# Shaping a minibinder against the APBB1 PID domain

The starting design is a 67-residue, three-helix minibinder that lies against the PID domain of human amyloid beta precursor protein binding family B member 1 (APBB1).

Target sequence: FAVRSLGWVEMTEEELAPGRSSVAVNNCIRQLSYHKNNLHDPMSGGWGEGKDLLLQLEDETLKLVEPQSQALLHAQPIISIRVWGVGRDSGRERDFAYVARDKLTQMLKCHVFRCEAPAKNIATSLHEICSKIMAERRNA

Starting design: NEEAEEIIDRLIRLYERALRKFLRDGGESPTPLISELFYLIMRLEENPEDLLDEEEIEALEEEVDRV

A model of the two together, with the target as the first chain:
């Protein structure tokens, strides 16, 4: 999947309480969709903002790859993802986000991406992978 | 841990309901709920002591009904 990183936003455990995560993810997508990257917002001005990436779903892992070098920039095990979402408004169908804890900082981060194709395609593939994982684990 | 298994079974039924809505209707509103349910199921299988209370489960049930 061809995507462009829009950066990330810090989240709290309270925002991700059971039954509340849909609202939290949509707020993050909305926040980064309006934000232009600039020097005065260092939280969204980190790595990957404005970068073109390949998002790959491989070996039950969400991988971020640099298109030019094919370098693996990040690997996120799908079972470690707290929640993912797609933009729900007209004009946001190409926005994908996932929330995971950063292993180094222990910070919850919502990473948002602008997709070249409809973001639903990523969500469909993730749901298929999740169903496969569940079926395999429930046979134990 | 029987209590964890009962909660897991409830969460799996909610997951399947939300997934069927996603597949049937093609809408994107169930997507965060499906992923959240998957995470909670995996977490509870790995950590059976990390239970959800009834209020939390009911909040999830209400969200599945809404989407």
């Amino acid at each position: 999947f061809a995507v462009r990183s829009l950066g990330w936003v810090e989240m709290t455990e309270e925002e991700l309480a059971p039954g509340r995560s849909s609202v939290a993810v949509n707020n993050c997508i909305r926040q980064l969709s309006y934000h232009k990257n600039n020097l005065h917002d260092p939280m969204s001005g980190g790595w990957g903002e404005g970068k073109d990436l390949l998002l790959q779903l491989e070996d039950e892992t969400l991988k971020l790859v640099e298109p030019q070098s094919q370098a693996l920039l990040h690997a996120q095990p799908i079972i470690s993802i707290r929640v993912w979402g797609v933009g729900r408004d007209s004009g946001r169908e190409r926005d994908f986000a996932y929330v995971a804890r950063d292993k180094l900082t222990q910070m919850l981060k919502c990473h948002v991406f602008r997709c070249e194709a409809p973001a639903k395609n990523i969500a469909t593939s993730l749901h298929e992978i999740c169903s496969k994982i569940m079926a395999e684990r429930r046979n134990a | 841990n029987e209590e964890a298994e009962e909660i897991i079974d409830r969460l799996i039924r909610l997951y399947e309901r939300a997934l069927r809505k996603f597949l049937r209707d093609g809408g994107e509103s169930p997507t965060p709920l499906i992923s959240e349910l998957f995470y909670l199921i995996m977490r509870l299988e790995e950590n059976p002591e990390d239970l959800l209370d009834e209020e939390e489960i009911e909040a999830l049930e209400e969200e599945v009904d809404r989407v």

The binder's first helix runs along the target helix carrying His127, Met134 and Arg138. Its second touches both that helix and the target strand around Trp84, while its third meets the target loop at Pro18.

All structures and binding effects here come from computation, not measurement. Mutations are always in the binder, and each variant is compared with the baseline, the best design so far.

## Around the target's strand and neighbouring helix

Q: Do Tyr15 to Gly, Tyr39 to Phe and Glu45 to Gln make a better binder?

A: No, a poorer one is predicted. On helix 1, glycine gives up hydrogen bonds to target Ser131 and contact with Met134. On helix 2, Phe39 lacks the hydroxyl that bonded target Arg82, and neutral Gln45 loses the salt bridge to target Arg138. Any of these losses could matter.

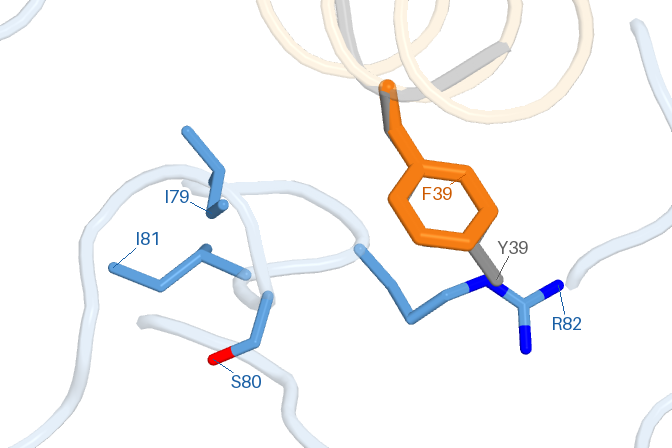
Tyr39 to Phe beside target Ile79 and Arg82, with the old side chain gray, the new one orange and target residues blue. Each close-up shows one of several predicted models, with close polar atoms joined by dashes; the text counts only contacts that most of the models share.

Q: What is the binding verdict on Phe22 to Tyr with Pro32 to Ala?

A: Indifferent: no real change is predicted. Tyr22, on helix 1, hydrogen-bonds to target Thr124. On helix 2, alanine supplies the backbone NH that proline lacks and bonds to target Trp84's backbone. Salt bridges to target Arg138 disappear elsewhere, perhaps offsetting these gains.

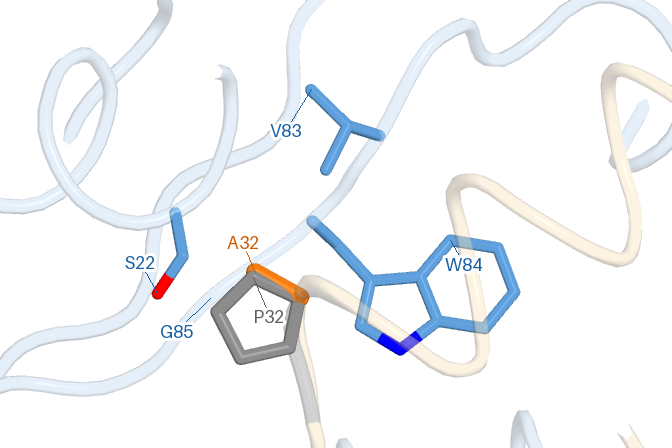
Pro32 to Ala near target Ser22 and Trp84.

Q: Would I regret ordering Tyr39 to Trp with Leu60 to Phe?

A: Probably; modelled binding gets worse. Trp39 rests against target Arg82 without tyrosine's hydrogen bond, while Phe60, on helix 3, keeps the contact with target Pro18. The lost bond or either bulkier side chain could be responsible.

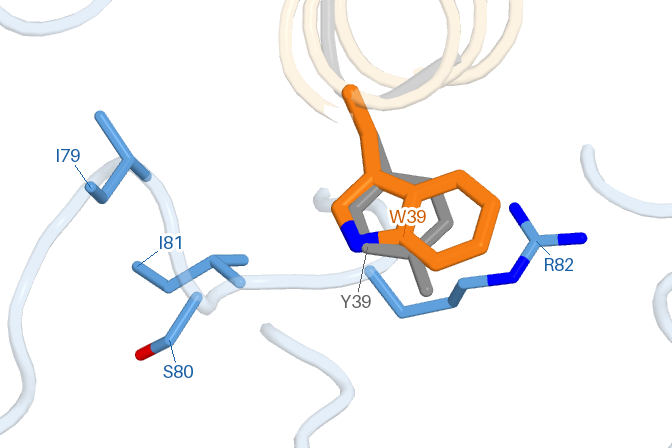
Tyr39 to Trp beside target Ile79 and Arg82.

Q: Do Tyr15 to Trp and Glu36 to Gln strengthen the binder's hold?

A: No, predicted binding stays roughly where it was. Trp15 touches target Ser131 and Met134 but drops the hydrogen bonds. Gln36, on helix 2, keeps the bond to target Ser21 and switches backbone partner from target Gly19 to Leu16. The starting design remains the baseline.

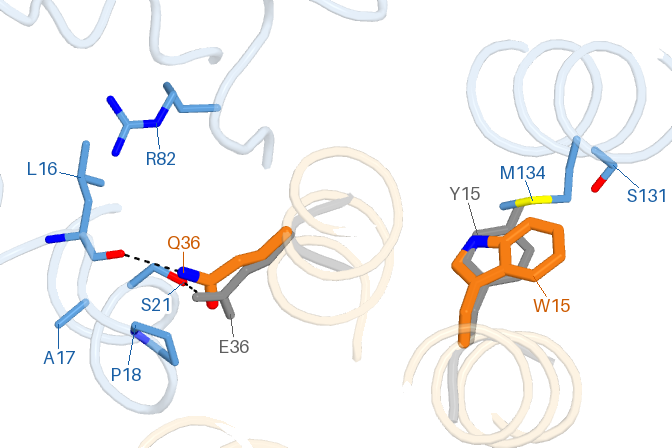
Glu36 to Gln and Tyr15 to Trp with target Leu16, Ser21, Ser131 and Met134.

Q: Are Thr31 to Val and Glu56 to Asp predicted to strengthen or weaken binding?

A: They are predicted to strengthen it, and both enter the baseline. Val31, on helix 2, keeps target Trp84 and His127 as neighbours and adds Gly85 and Ala123. Swapping a hydroxyl for a methyl plausibly suits this largely nonpolar spot. Asp56, on helix 3, still touches target Pro18.

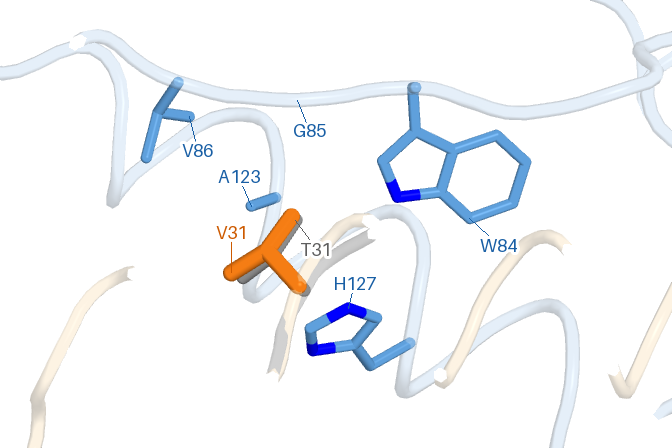
Thr31 to Val among target Trp84, Gly85, Ala123 and His127.

Q: Up, down or flat: how do Val31 to Thr and Ala59 to Phe affect binding?

A: Down, in the prediction. The restored threonine loses contact with target Ala123, which fits a preference for valine here. However, position 59 on helix 3 also changes, from grazing target Pro18 to leaning on Gly19, and may share the blame.

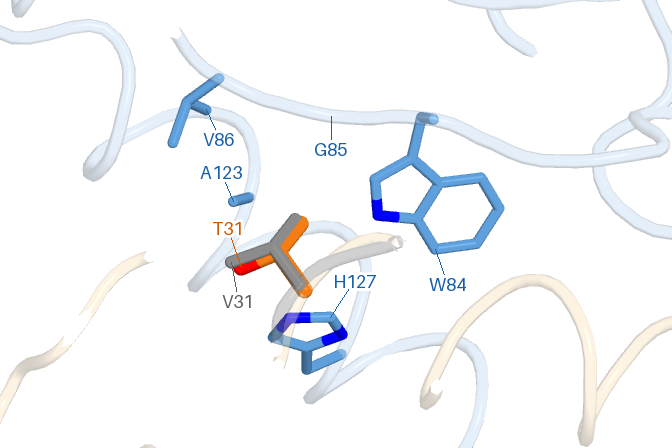
Val31 to Thr among target Trp84, Ala123 and His127.

Q: Do Tyr15 to Phe, Glu46 to Asp and Leu60 to Tyr make a better binder than the baseline?

A: Yes, slightly better by prediction, and all three are kept. Phe15 stays against target Cys130 and Met134 without bonding to Ser131, suggesting that the hydroxyl is dispensable. Asp46, on helix 2, forms a salt bridge to target Arg137 where glutamate had no lasting partner. Tyr60 takes over leucine's contact with target Pro18.

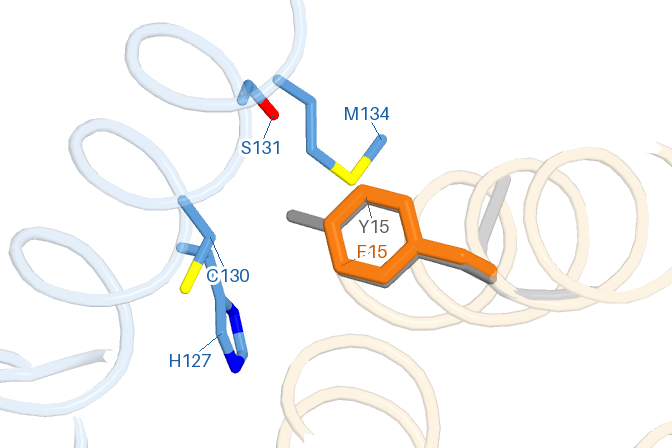
Tyr15 to Phe beside target Cys130, Ser131 and Met134.

## The middle of the binder's second helix

Q: What is the verdict on Ser35 to Trp with Glu36 to Gln?

A: Unfavorable: far weaker predicted binding. In the baseline, Ser35 nestles against target Val83 and Trp84, bonding to the latter's backbone, and Glu36 engages target Ser21 and Arg82. The variant cannot be placed reliably on the target, so its contacts are unknown. Tryptophan may simply be too large.

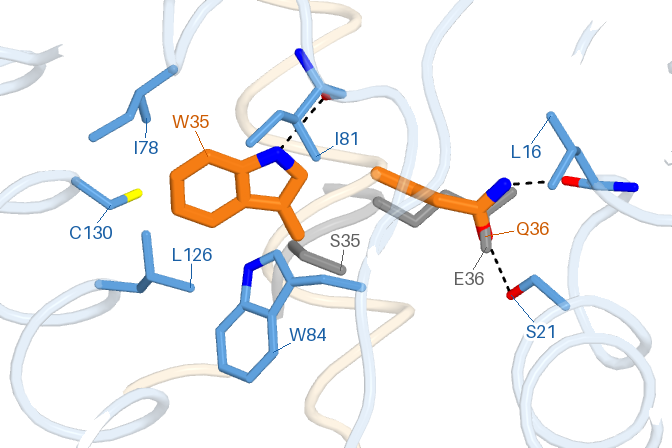
Ser35 to Trp and Glu36 to Gln with target Ser21, Ile81 and Trp84.

Q: Would I regret ordering Glu36 to Asn with Tyr60 to Phe?

A: Probably; computed binding gets much worse. Asn36 gives up the bond to target Ser21 and the salt bridge to Arg82, instead hydrogen-bonding to target Arg82 and the Leu16 backbone. It may be too short to reach the serine. Phe60 still touches target Pro18, but its effect cannot be separated.

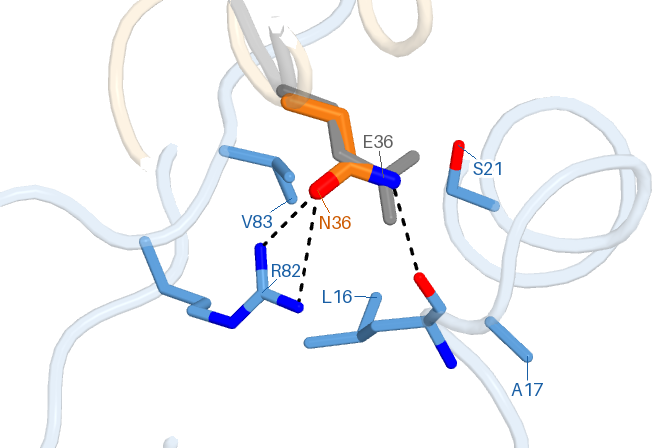
Glu36 to Asn among target Leu16, Ser21 and Arg82.

Q: Do Phe38 to Ile and Ile41 to Phe tighten the hold?

A: No, modelled binding is about the same. Ile38 loses the ring's reach to target Ile78, Ile79, Ile133 and Met134, touching just Trp84 and Cys130. Phe41 extends beyond target Met134 to Arg137 and Arg138, possibly compensating.

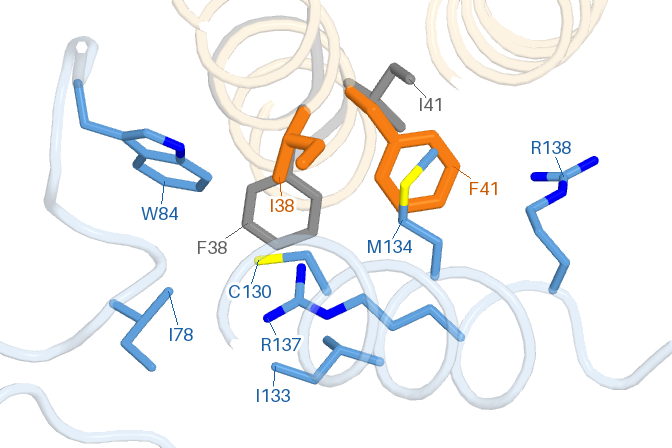
Phe38 to Ile and Ile41 to Phe with target Trp84, Cys130, Met134 and Arg137.

Q: Is Glu36 to Gln alone predicted to strengthen or weaken binding?

A: It is predicted to strengthen it slightly, and joins the baseline. Glutamine keeps the bond to target Ser21 and trades the Arg82 salt bridge for a bond to target Leu16's backbone. Its amide can donate a hydrogen bond while preserving glutamate's length. This result also points to Trp35 as the cause of the earlier pair's large drop.

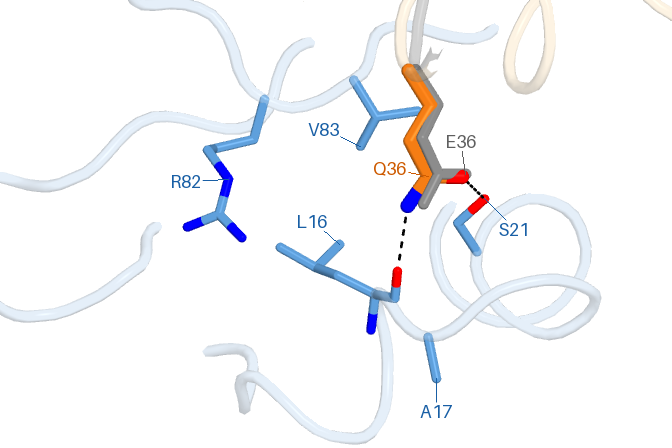
Glu36 to Gln among target Leu16, Ser21 and Arg82.

## The binder's first helix and the interface edges

Q: Up, down or flat: how do Leu19 to Asn and Phe22 to His affect binding?

A: Sharply down, as modelled. Both helix 1 residues originally lie against target His127, with Phe22 also covering target Lys120 and Thr124. Asn19 now hydrogen-bonds to target His127, and His22 to target Thr124. These bonds apparently cannot repay the lost hydrophobic contact, perhaps because polar groups must first shed water.

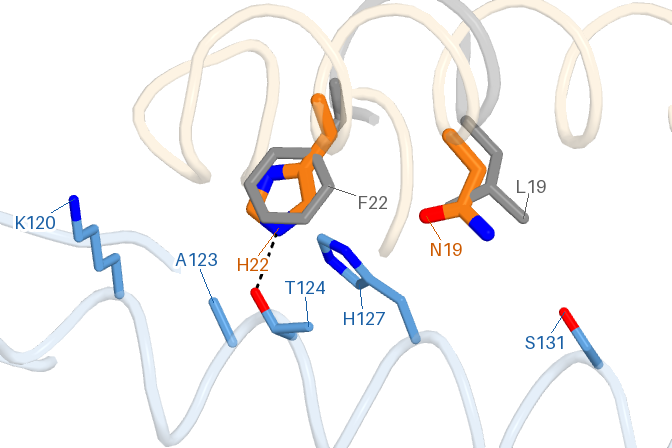
Phe22 to His and Leu19 to Asn beside target Lys120, Thr124 and His127.

Q: Does Asp9 to Glu make a better binder?

A: No, the two are predicted to be on par. This helix 1 position loses its salt bridge to target Arg138, but binder Glu16 forms one instead, suggesting that the arginine's partner is interchangeable.

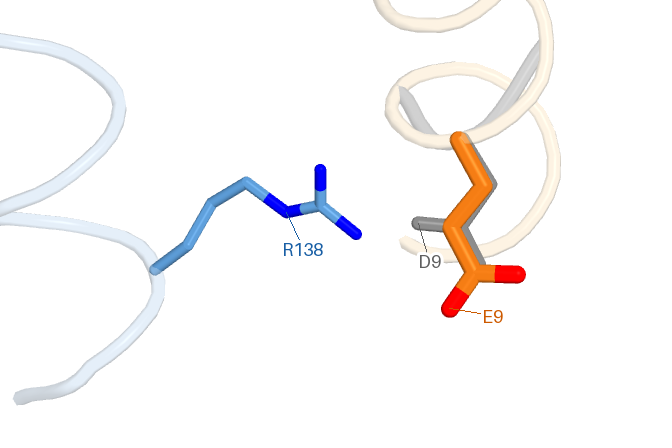
Asp9 to Glu near target Arg138.

Q: What is the verdict on Leu19 to Phe with Val31 to Ile?

A: Unfavorable: weaker binding is expected. Phe19 still meets target His127, and Ile31 exchanges target Gly85 for Val86. Elsewhere, binder Arg43 approaches the like-charged target Arg82. Extra bulk may disturb the fit, but the contacts offer no clear explanation.

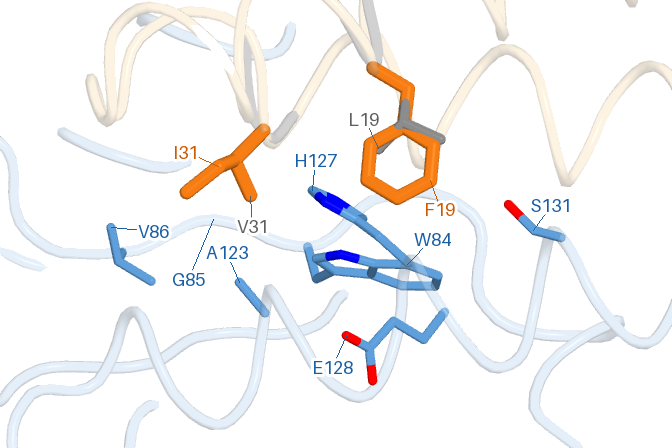
Val31 to Ile and Leu19 to Phe with target Trp84, Val86 and His127.

Q: Would I regret ordering Glu28 to Ile with Glu45 to Tyr?

A: No, predicted binding improves, and both are kept. In the loop after helix 1, Ile28 retains contact with target Val86 and adds Arg88 and Lys120. Tyr45 lies against target Arg137 in place of a salt bridge. Both may benefit from the hydrocarbon stretches of these long, basic side chains.

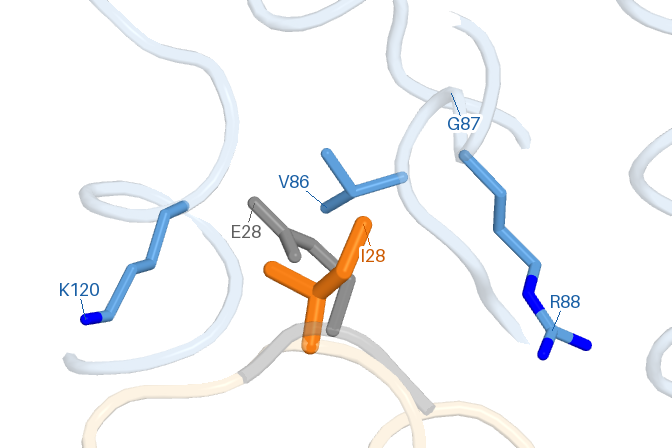
Glu28 to Ile among target Val86, Arg88 and Lys120.

## The whole interface

The best design carries Tyr15 to Phe, Glu28 to Ile, Thr31 to Val, Glu36 to Gln, Glu45 to Tyr, Glu46 to Asp, Glu56 to Asp and Leu60 to Tyr. It is predicted to bind far better than the start, with a confidently modelled interface.

Final design: NEEAEEIIDRLIRLFERALRKFLRDGGISPVPLISQLFYLIMRLYDNPEDLLDEEDIEAYEEEVDRV

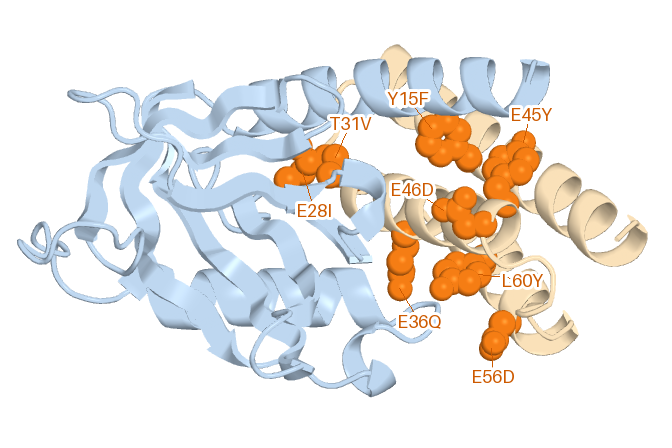
The final complex, with the target pale blue, the binder pale orange and side chains that differ from the start as orange spheres.

The predictions favor a hydrophobic face along the target helix: binder Leu19, Phe22 and Val31 around target His127, and binder Phe15, Phe38 and Ile41 around target Met134. Near the target's strand and Ser21, they favor a small serine at binder position 35, glutamine at 36 and tyrosine at 39. At the edges, they favor binder Ile28 and Tyr45 together against basic target side chains, while individual salt bridges appear replaceable.

Most mutations are tested in groups, so single-position lessons remain tentative. With that caution, the predictions argue against a bulky residue at binder position 35, asparagine at 36, polar replacements at both 19 and 22, and enlarging 19 and 31 together.